Biochemist: The target is a THIF-type NAD/FAD binding fold domain-containing protein from Neognathae: RQRSAGEGGGNSEMIKAELLTLTECFCHRLRASRVLLVGMKGLGAEVAKNLILAGVKGLTMLDHQQVSAEDTRAQFLIPAGSLGRNRAEASLERAQNLNPMVDVKADAESVESKPEEFFTQFDAVRAAGGEKGRRRRGLLTYS

The starting minibinder is: GAFLSKEEYRKLIPILREALEIFREEGDPEGERTARNALAFAEASLKVEWIPVEEFVDLVLNQ

In silico complex, binder last:
């Protein structure tokens, strides 16, 4: 009698409760996170969208380059007529509109110009510049 | 934190998928949306590499 939960629901309900708890813990940690995203080409826009829709606390989009003609076709956060604007700044309005609860910022400086304390405010960094964010030389600059 | 290794995301994804189904079965649209967005984030994170901030700072500053 006590060996089996006659309905069978006891173990299933405990497993479901554990899954929901793990999911909420993960989501809570996401919502508490501040993220630095370096590079706002097409891959960068995709990463920004996923972070913003997931509801991170804040996202800083860092990119010192200007919108190219290719970007106007390939980067969905950049409005028409943005050619020559800073790429992060051009992306800001559409990015903010994806989820207004996220603190979205644009920063037009280069990553190399930032002092070390700039980076301490973030929980995670992703470089999405260049080919699918694989500017290994720029990110993996060893002496 | 929420920025994990790819192996950890691979383990997390089936958990998020099951949670999404549970929220849908229970008629919890806020839970469903939350799980759906978390799942999309985890799946996208298999395509990128998150760099711990300390490692990134070392890479940028140690030239």
């Amino acid at each position: 009698r006590q060996r089996s939960a006659g309905e069978g629901g006891g173990n299933s309900e405990m497993i479901k409760a554990e899954l929901l708890t793990l999911t909420e813990c993960f989501c809570h940690r996401l919502r508490a996170s501040r993220v630095l995203l370096v590079g706002m080409k097409g891959l960068g826009a995709e990463v920004a969208k996923n972070l913003i829709l997931a509801g991170v606390k804040g996202l800083t989009m860092l990119d010192h380059q200007q919108v190219s003609a290719e970007d106007t076709r390939a980067q969905f956060l950049i409005p028409a007529g943005s050619l020559g604007r800073n790429r992060a700044e051009a992306s800001l309005e559409r990015a903010q509109n994806l989820n207004p609860m996220v603190d979205v910022k644009a920063d037009a400086e280069s990553v190399e110009s930032k002092p070390e304390e700039f980076f301490t405010q973030f929980d995670a960094v992703r470089a999405a510049g260049g080919e699918k964010g694989r500017r290994r030389r720029g990110l993996l600059t060893y002496s | 934190g929420a920025f994990l290794s790819k192996e950890e995301y691979r383990k997390l994804i089936p958990i998020l998928r099951e949670a999404l189904e549970i929220f849908r079965e229970e008629g919890d649209p806020e839970g469903e949306r939350t799980a759906r967005n978390a799942l999309a984030f985890a799946e996208a994170s298999l395509k990128v590499e998150w760099i711990p901030v300390e490692e990134f700072v070392d890479l940028v500053l140690n030239q």

Structural biologist: Every structure, gain, loss and neutral effect here is a computational estimate, not a measurement.

Biochemist: Is the L16N, F41L variant a stronger binder than the starting design, our reference?

Structural biologist: No, it is predicted to be far weaker. Binder L16 in helix 1 originally touches target T23, while F41 in helix 2 meets a hydrophobic patch of target F26, L30 and L51. The variant has no reliable pose, so lost packing is only a possible explanation.

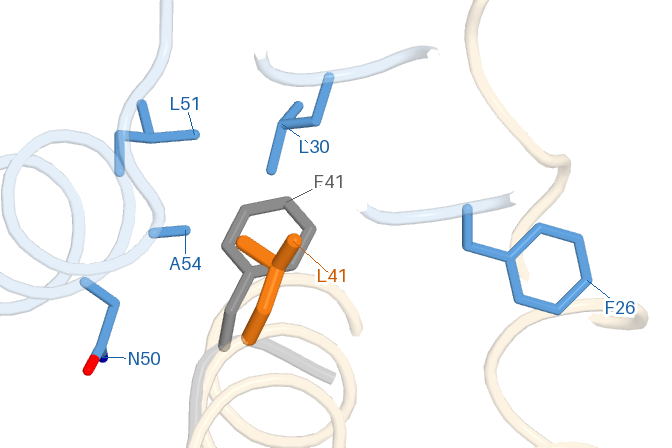
F41L near target F26, L30 and L51, with the old side chain gray, the new one orange and target residues blue. In every panel, a dashed line is a polar contact in that particular model; the discussion ignores those that don't recur across predictions.

Biochemist: With F3A and F56H, would the complex be more or less stable?

Structural biologist: Far less stable, by prediction. The binder's loop residue F3 normally rests against target L30, V35 and L51, and F56 in helix 3 against target V111, F119, V125 and L139. The new contacts are uncertain, but small or polar replacements plausibly suit these greasy surfaces poorly.

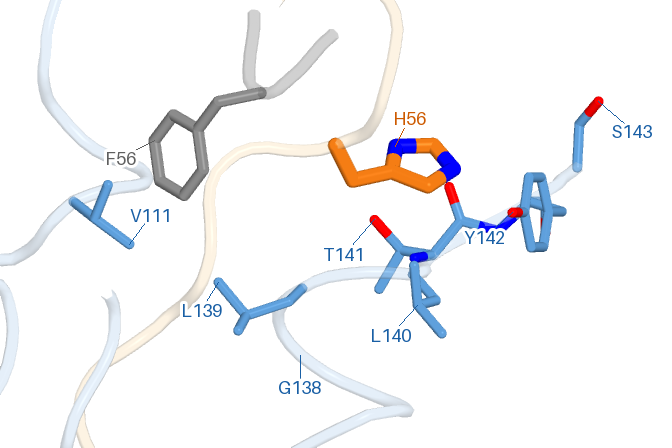
F56H laid onto the earlier pose, near target V111 and L139.

Biochemist: Do A40E, F41R, F56L and Q63P improve binding?

Structural biologist: No, predicted binding is far worse. Binder A40 only grazes target N50 and binder Q63 has no steady partner, so I suspect the loss of both aromatic rings, though there is no dependable pose to check.

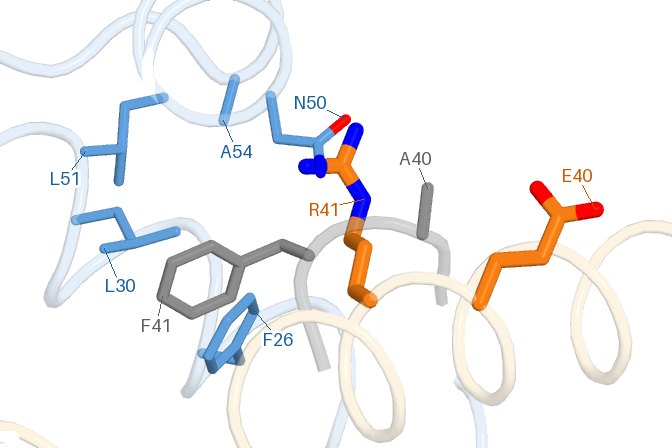
F41R and A40E near target F26, L30 and N50.

Biochemist: Do L16M and V53L strengthen or weaken the complex?

Structural biologist: They weaken the modelled complex greatly. The original residues touch target T23 and F119, respectively. Both mutations are conservative, yet the binder cannot be placed reliably; the contacts don't explain why.

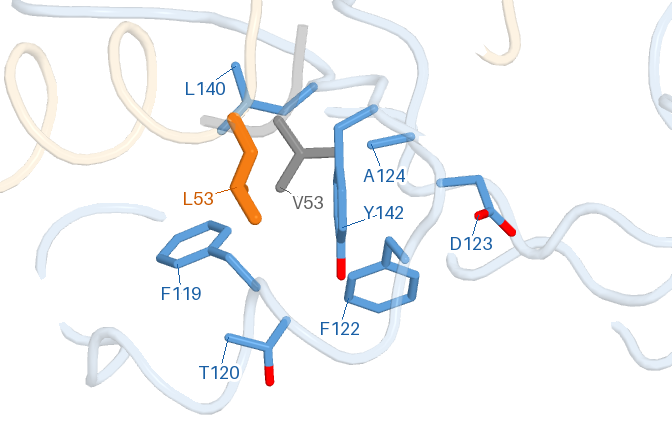
V53L near target F119, F122 and D123.

Biochemist: Would the L16S, E49K variant bind more weakly or strongly than the reference?

Structural biologist: Far more weakly, the prediction says, with no settled pose. The binder's loop residue E49 has no steady contact to lose, which casts suspicion on shrinking L16 beside target T23, although the charge reversal could matter too.

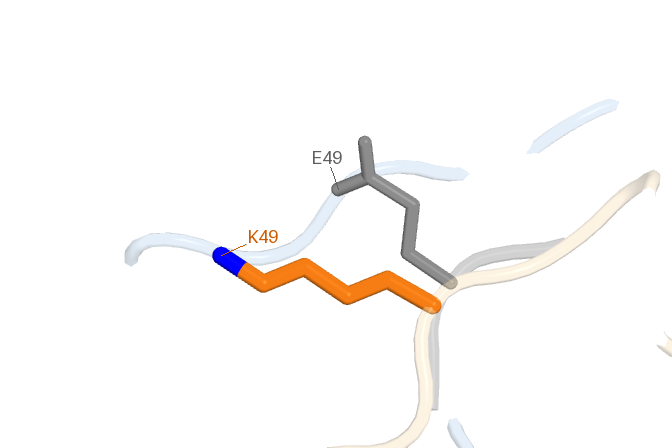
E49K, with no target residue close enough to draw.

Biochemist: Is the L16F, E49H, W50Y variant a stronger binder than the reference?

Structural biologist: Yes, it is predicted to be stronger and becomes the reference. Binder F16 keeps target T23 and reaches F26, plausibly through favorable aromatic packing. The backbone of H49 gains a hydrogen bond to target R126, while the smaller Y50 keeps target L51 and R126 but loses V35 and V125. No mutation can be credited alone.

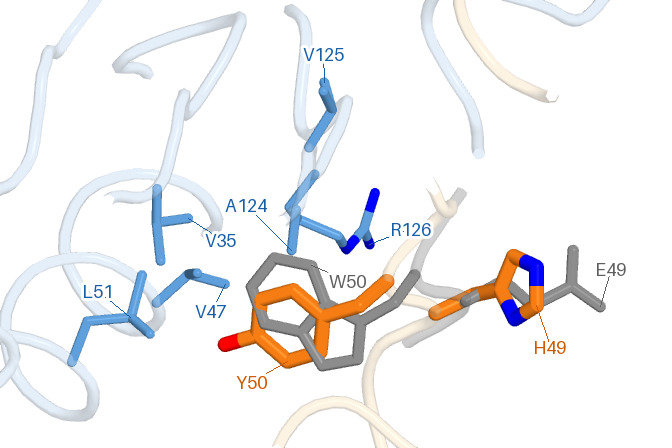
W50Y and E49H near target L51, V125 and R126.

Biochemist: If F16A, E18R, I22W and L61W go in, is the complex more or less stable?

Structural biologist: Much less stable, as computed. In the reference, binder F16, E18 and I22 line the target helix spanning K16 to F26, and binder L61 touches target F119. Removing one ring and adding bulk elsewhere may spoil the fit, but the new arrangement is unresolved.

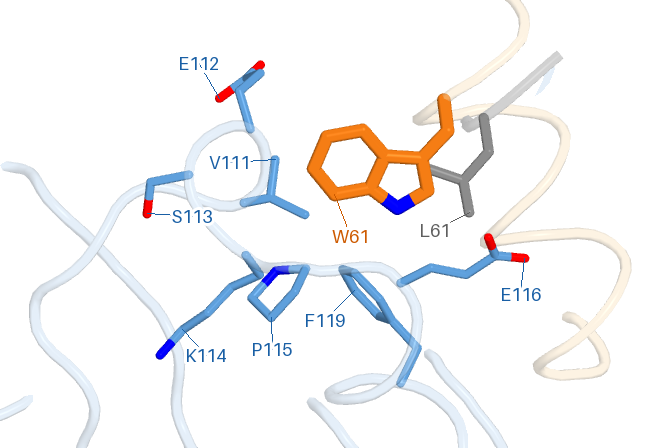
L61W near target E116 and F119.

Biochemist: Do A44Q, V48I, I51Y and V53P improve binding?

Structural biologist: Yes, predicted binding improves, making this the reference. Where A44 simply touches target N50, the longer Q44 hydrogen-bonds to it and to the target's E46 backbone, as an amide can. I48 trades target V47 for L43, and Y51 preserves the backbone hydrogen bond with target V125. P53 keeps target F119 and D123 but loses F122 and A124. The new hydrogen bonds may help, though their effect isn't isolated.

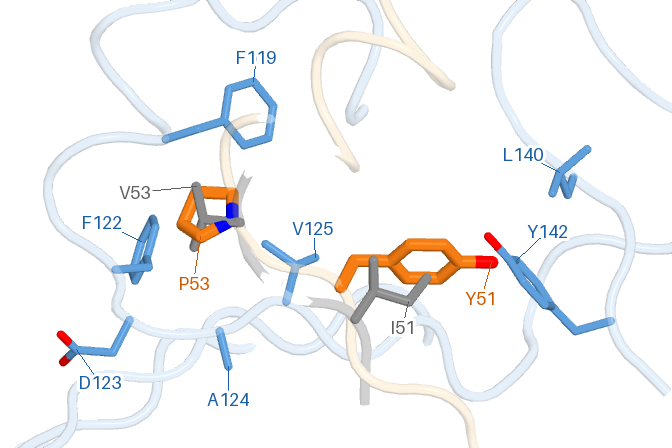
V53P and I51Y near target F119, D123 and V125.

Biochemist: Do F3H and I48M strengthen or weaken the complex?

Structural biologist: They are predicted to weaken it sharply. Binder F3 sits against target L30 and V35, and binder I48 against target L43 and R126. Histidine keeps a ring but adds polarity, a possible mismatch that the uncertain pose cannot confirm.

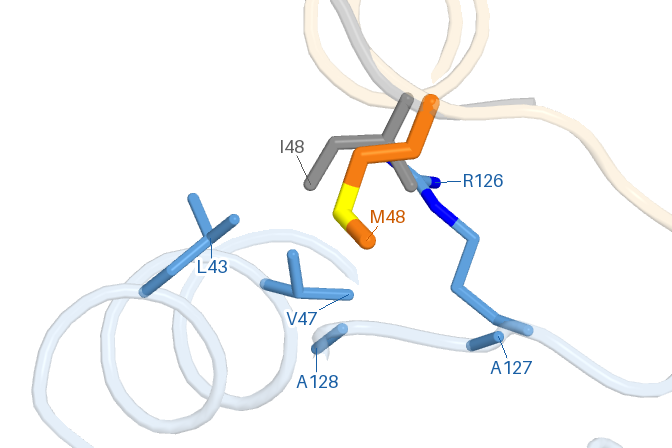
I48M near target L43, V47 and R126.

Biochemist: Would I15L, N37K, F41Y and F56V make binding weaker or stronger?

Structural biologist: Far weaker is the expectation. Binder I15 contacts target L19 and L22, binder N37 hydrogen-bonds to the backbone of target L53, and both phenylalanines cover hydrophobic patches. All these sites change together, and no trustworthy pose singles out a cause.

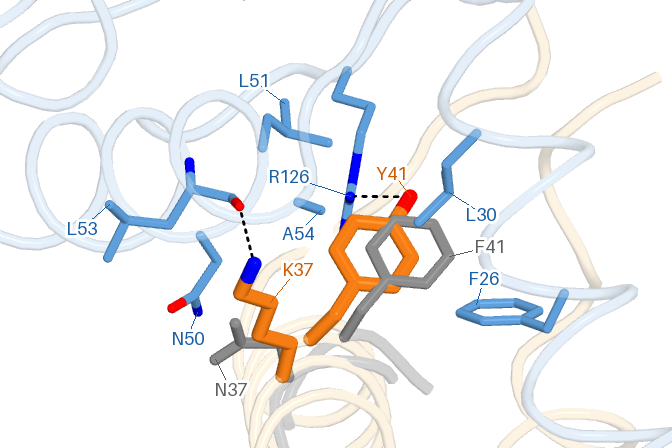
F41Y and N37K near target F26, L51 and L53.

Biochemist: Is the design with F3G, L12A, V60L and Q63N a stronger binder?

Structural biologist: No, it is computed to be far weaker, with no clear placement. F3G and L12A strip away side chains that cover target L30 and F26, respectively, probably costing hydrophobic burial. At the binder's other end, the original V60 meets target L139 and Q63 just brushes target R137.

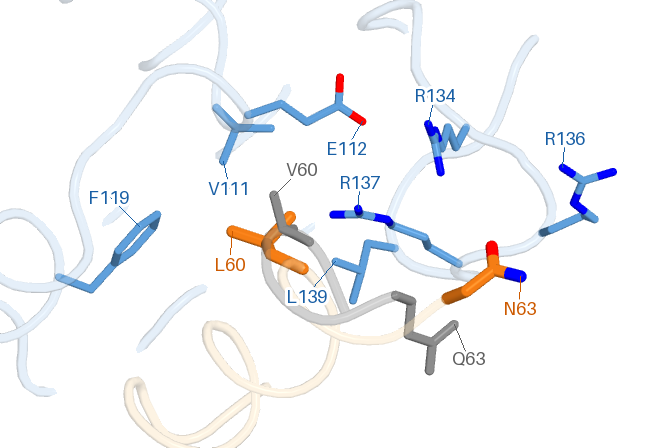
V60L and Q63N near target R137 and L139.

Biochemist: Would L4I, A35V, F41W and Y50R leave the complex more or less stable?

Structural biologist: Far less stable in the prediction. Binder L4 and F41 share target F26, binder A35 skims target T23, and binder Y50 lies against target R126. Tryptophan might crowd its site and arginine might repel R126, but the variant's geometry is too uncertain to tell.

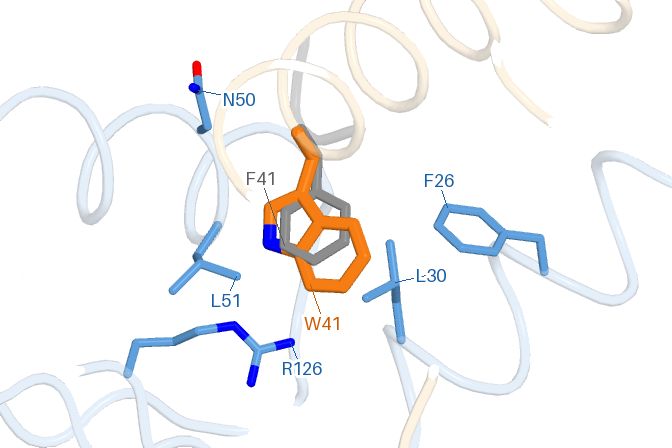
F41W near target F26, L30 and L51.

Biochemist: Do Q44L, Y50E and F56Q improve binding?

Structural biologist: No, modelled binding is worse. Binder L44 still touches target E46 and N50 but cannot make glutamine's hydrogen bonds. E50 lets go of target R126, and polar Q56 leaves target V111, F119 and V125. The binder shifts, losing the backbone bond from Y51 to target V125.

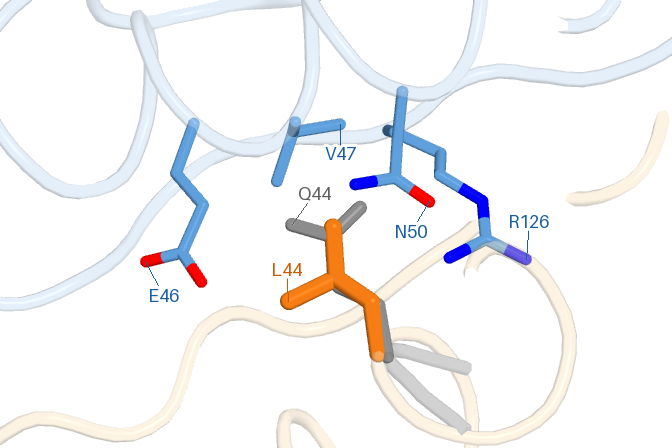
Q44L near target E46, V47 and N50.

Biochemist: Do A2Q, S45E, Y50W and V60T strengthen or weaken the complex?

Structural biologist: They weaken it, by prediction. Previously unengaged, binder position 45 gains a salt bridge with target R126, and W50 reaches beyond that arginine to target V47, A127 and A128. However, Q2 loses target F26 and L30, T60 loses target L139, and the shifted pose breaks the backbone bond to target V125. Those losses apparently outweigh the gains.

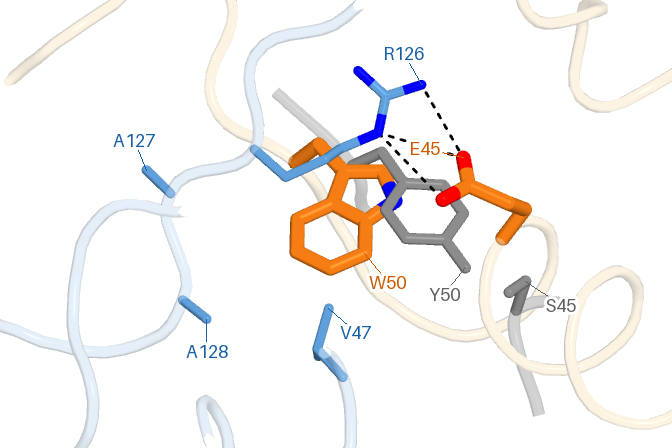
Y50W and S45E near target V47 and R126, with the old binder laid onto the new pose.

Biochemist: Would the I22V, N37D, L59W variant bind more weakly or strongly?

Structural biologist: More weakly, as modelled. Binder V22 retains target K16 and L20, and W59 settles against target R136 and L139, where leucine made little contact. D37 exchanges the hydrogen bond to target L53 for a salt bridge with target R31. That trade may be unfavorable, as may lost packing elsewhere, including binder L4 against target F26.

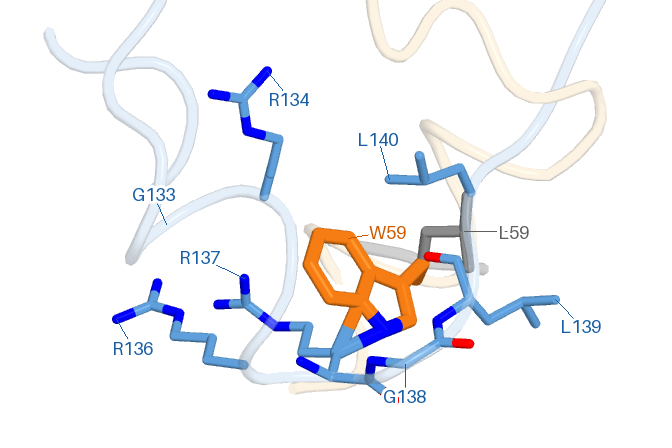
L59W near target R136 and L139.

Biochemist: Is the F23Y, L61F variant a stronger binder than the reference?

Structural biologist: Yes, stronger by prediction, so it is the new reference. Binder Y23 keeps target L20 and adds a hydrogen bond to target E24, presumably through its hydroxyl. The larger F61 keeps target F119 and also reaches E116. Either or both could contribute.

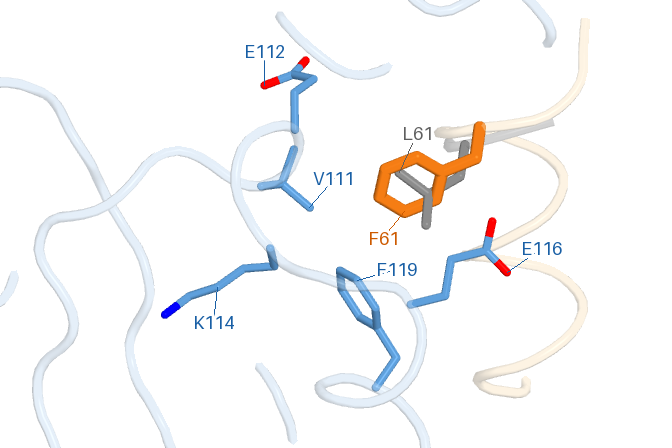
L61F near target E116 and F119.

Biochemist: With L4P and F41L, would the complex be more or less stable?

Structural biologist: About equally stable, as computed, so the reference stays. Binder P4 keeps target F26 and adds R29. Binder L41 loses target F26, retains L30 and L51, and adds N50 and A54. This tolerance hints that L16N drove the loss when paired with F41L, although the surrounding sequence differs.

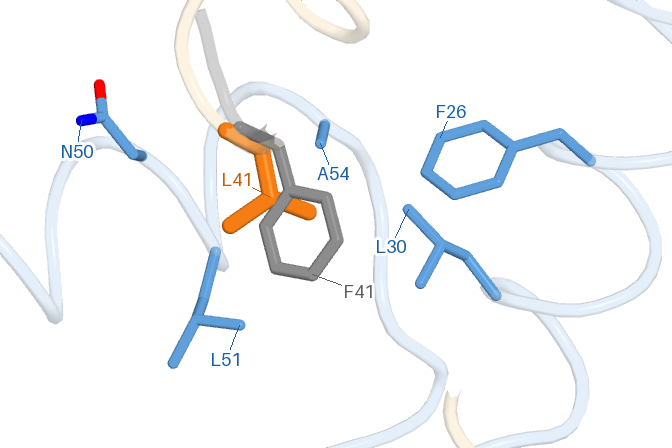
F41L near target L30, N50, L51 and A54.

Biochemist: Which design is best overall?

Structural biologist: The one carrying L16F, F23Y, A44Q, V48I, E49H, W50Y, I51Y, V53P and L61F, predicted to bind far better than the start: GAFLSKEEYRKLIPIFREALEIYREEGDPEGERTARNALAFAEQSLKIHYYPPEEFVDLVFNQ

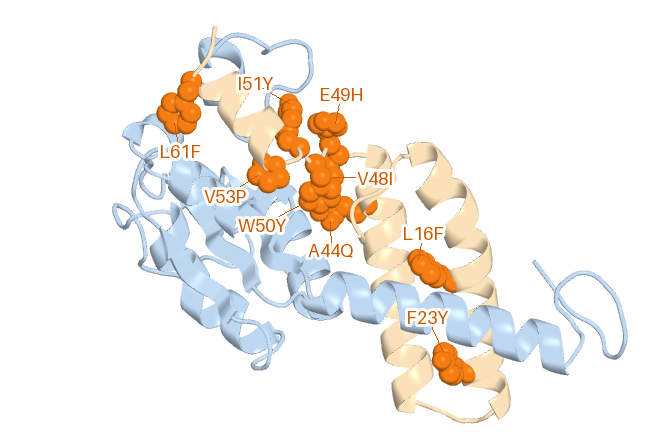
The final complex, with the target pale blue, the binder pale orange and mutated side chains as orange spheres.

Biochemist: What does this target want from a binder?

Structural biologist: The predictions favor hydrophobic packing supported by hydrogen bonds, though individual preferences are inferred from grouped mutations. On the binder, that means phenylalanine at 3 and 16, and phenylalanine or perhaps leucine at 41, covering the target's F26, L30 and L51 region. Binder F56 and F61 cover the surface around target F119.

The favored hydrogen bonds join binder Y23 to target E24, N37 to target L53, Q44 to target E46 and N50, and the backbone at 51 to target V125. The predictions discourage small or polar residues at binder positions 3, 16 and 56, larger or charged ones at 41, and new salt bridges that come at the expense of existing hydrogen bonds and packing.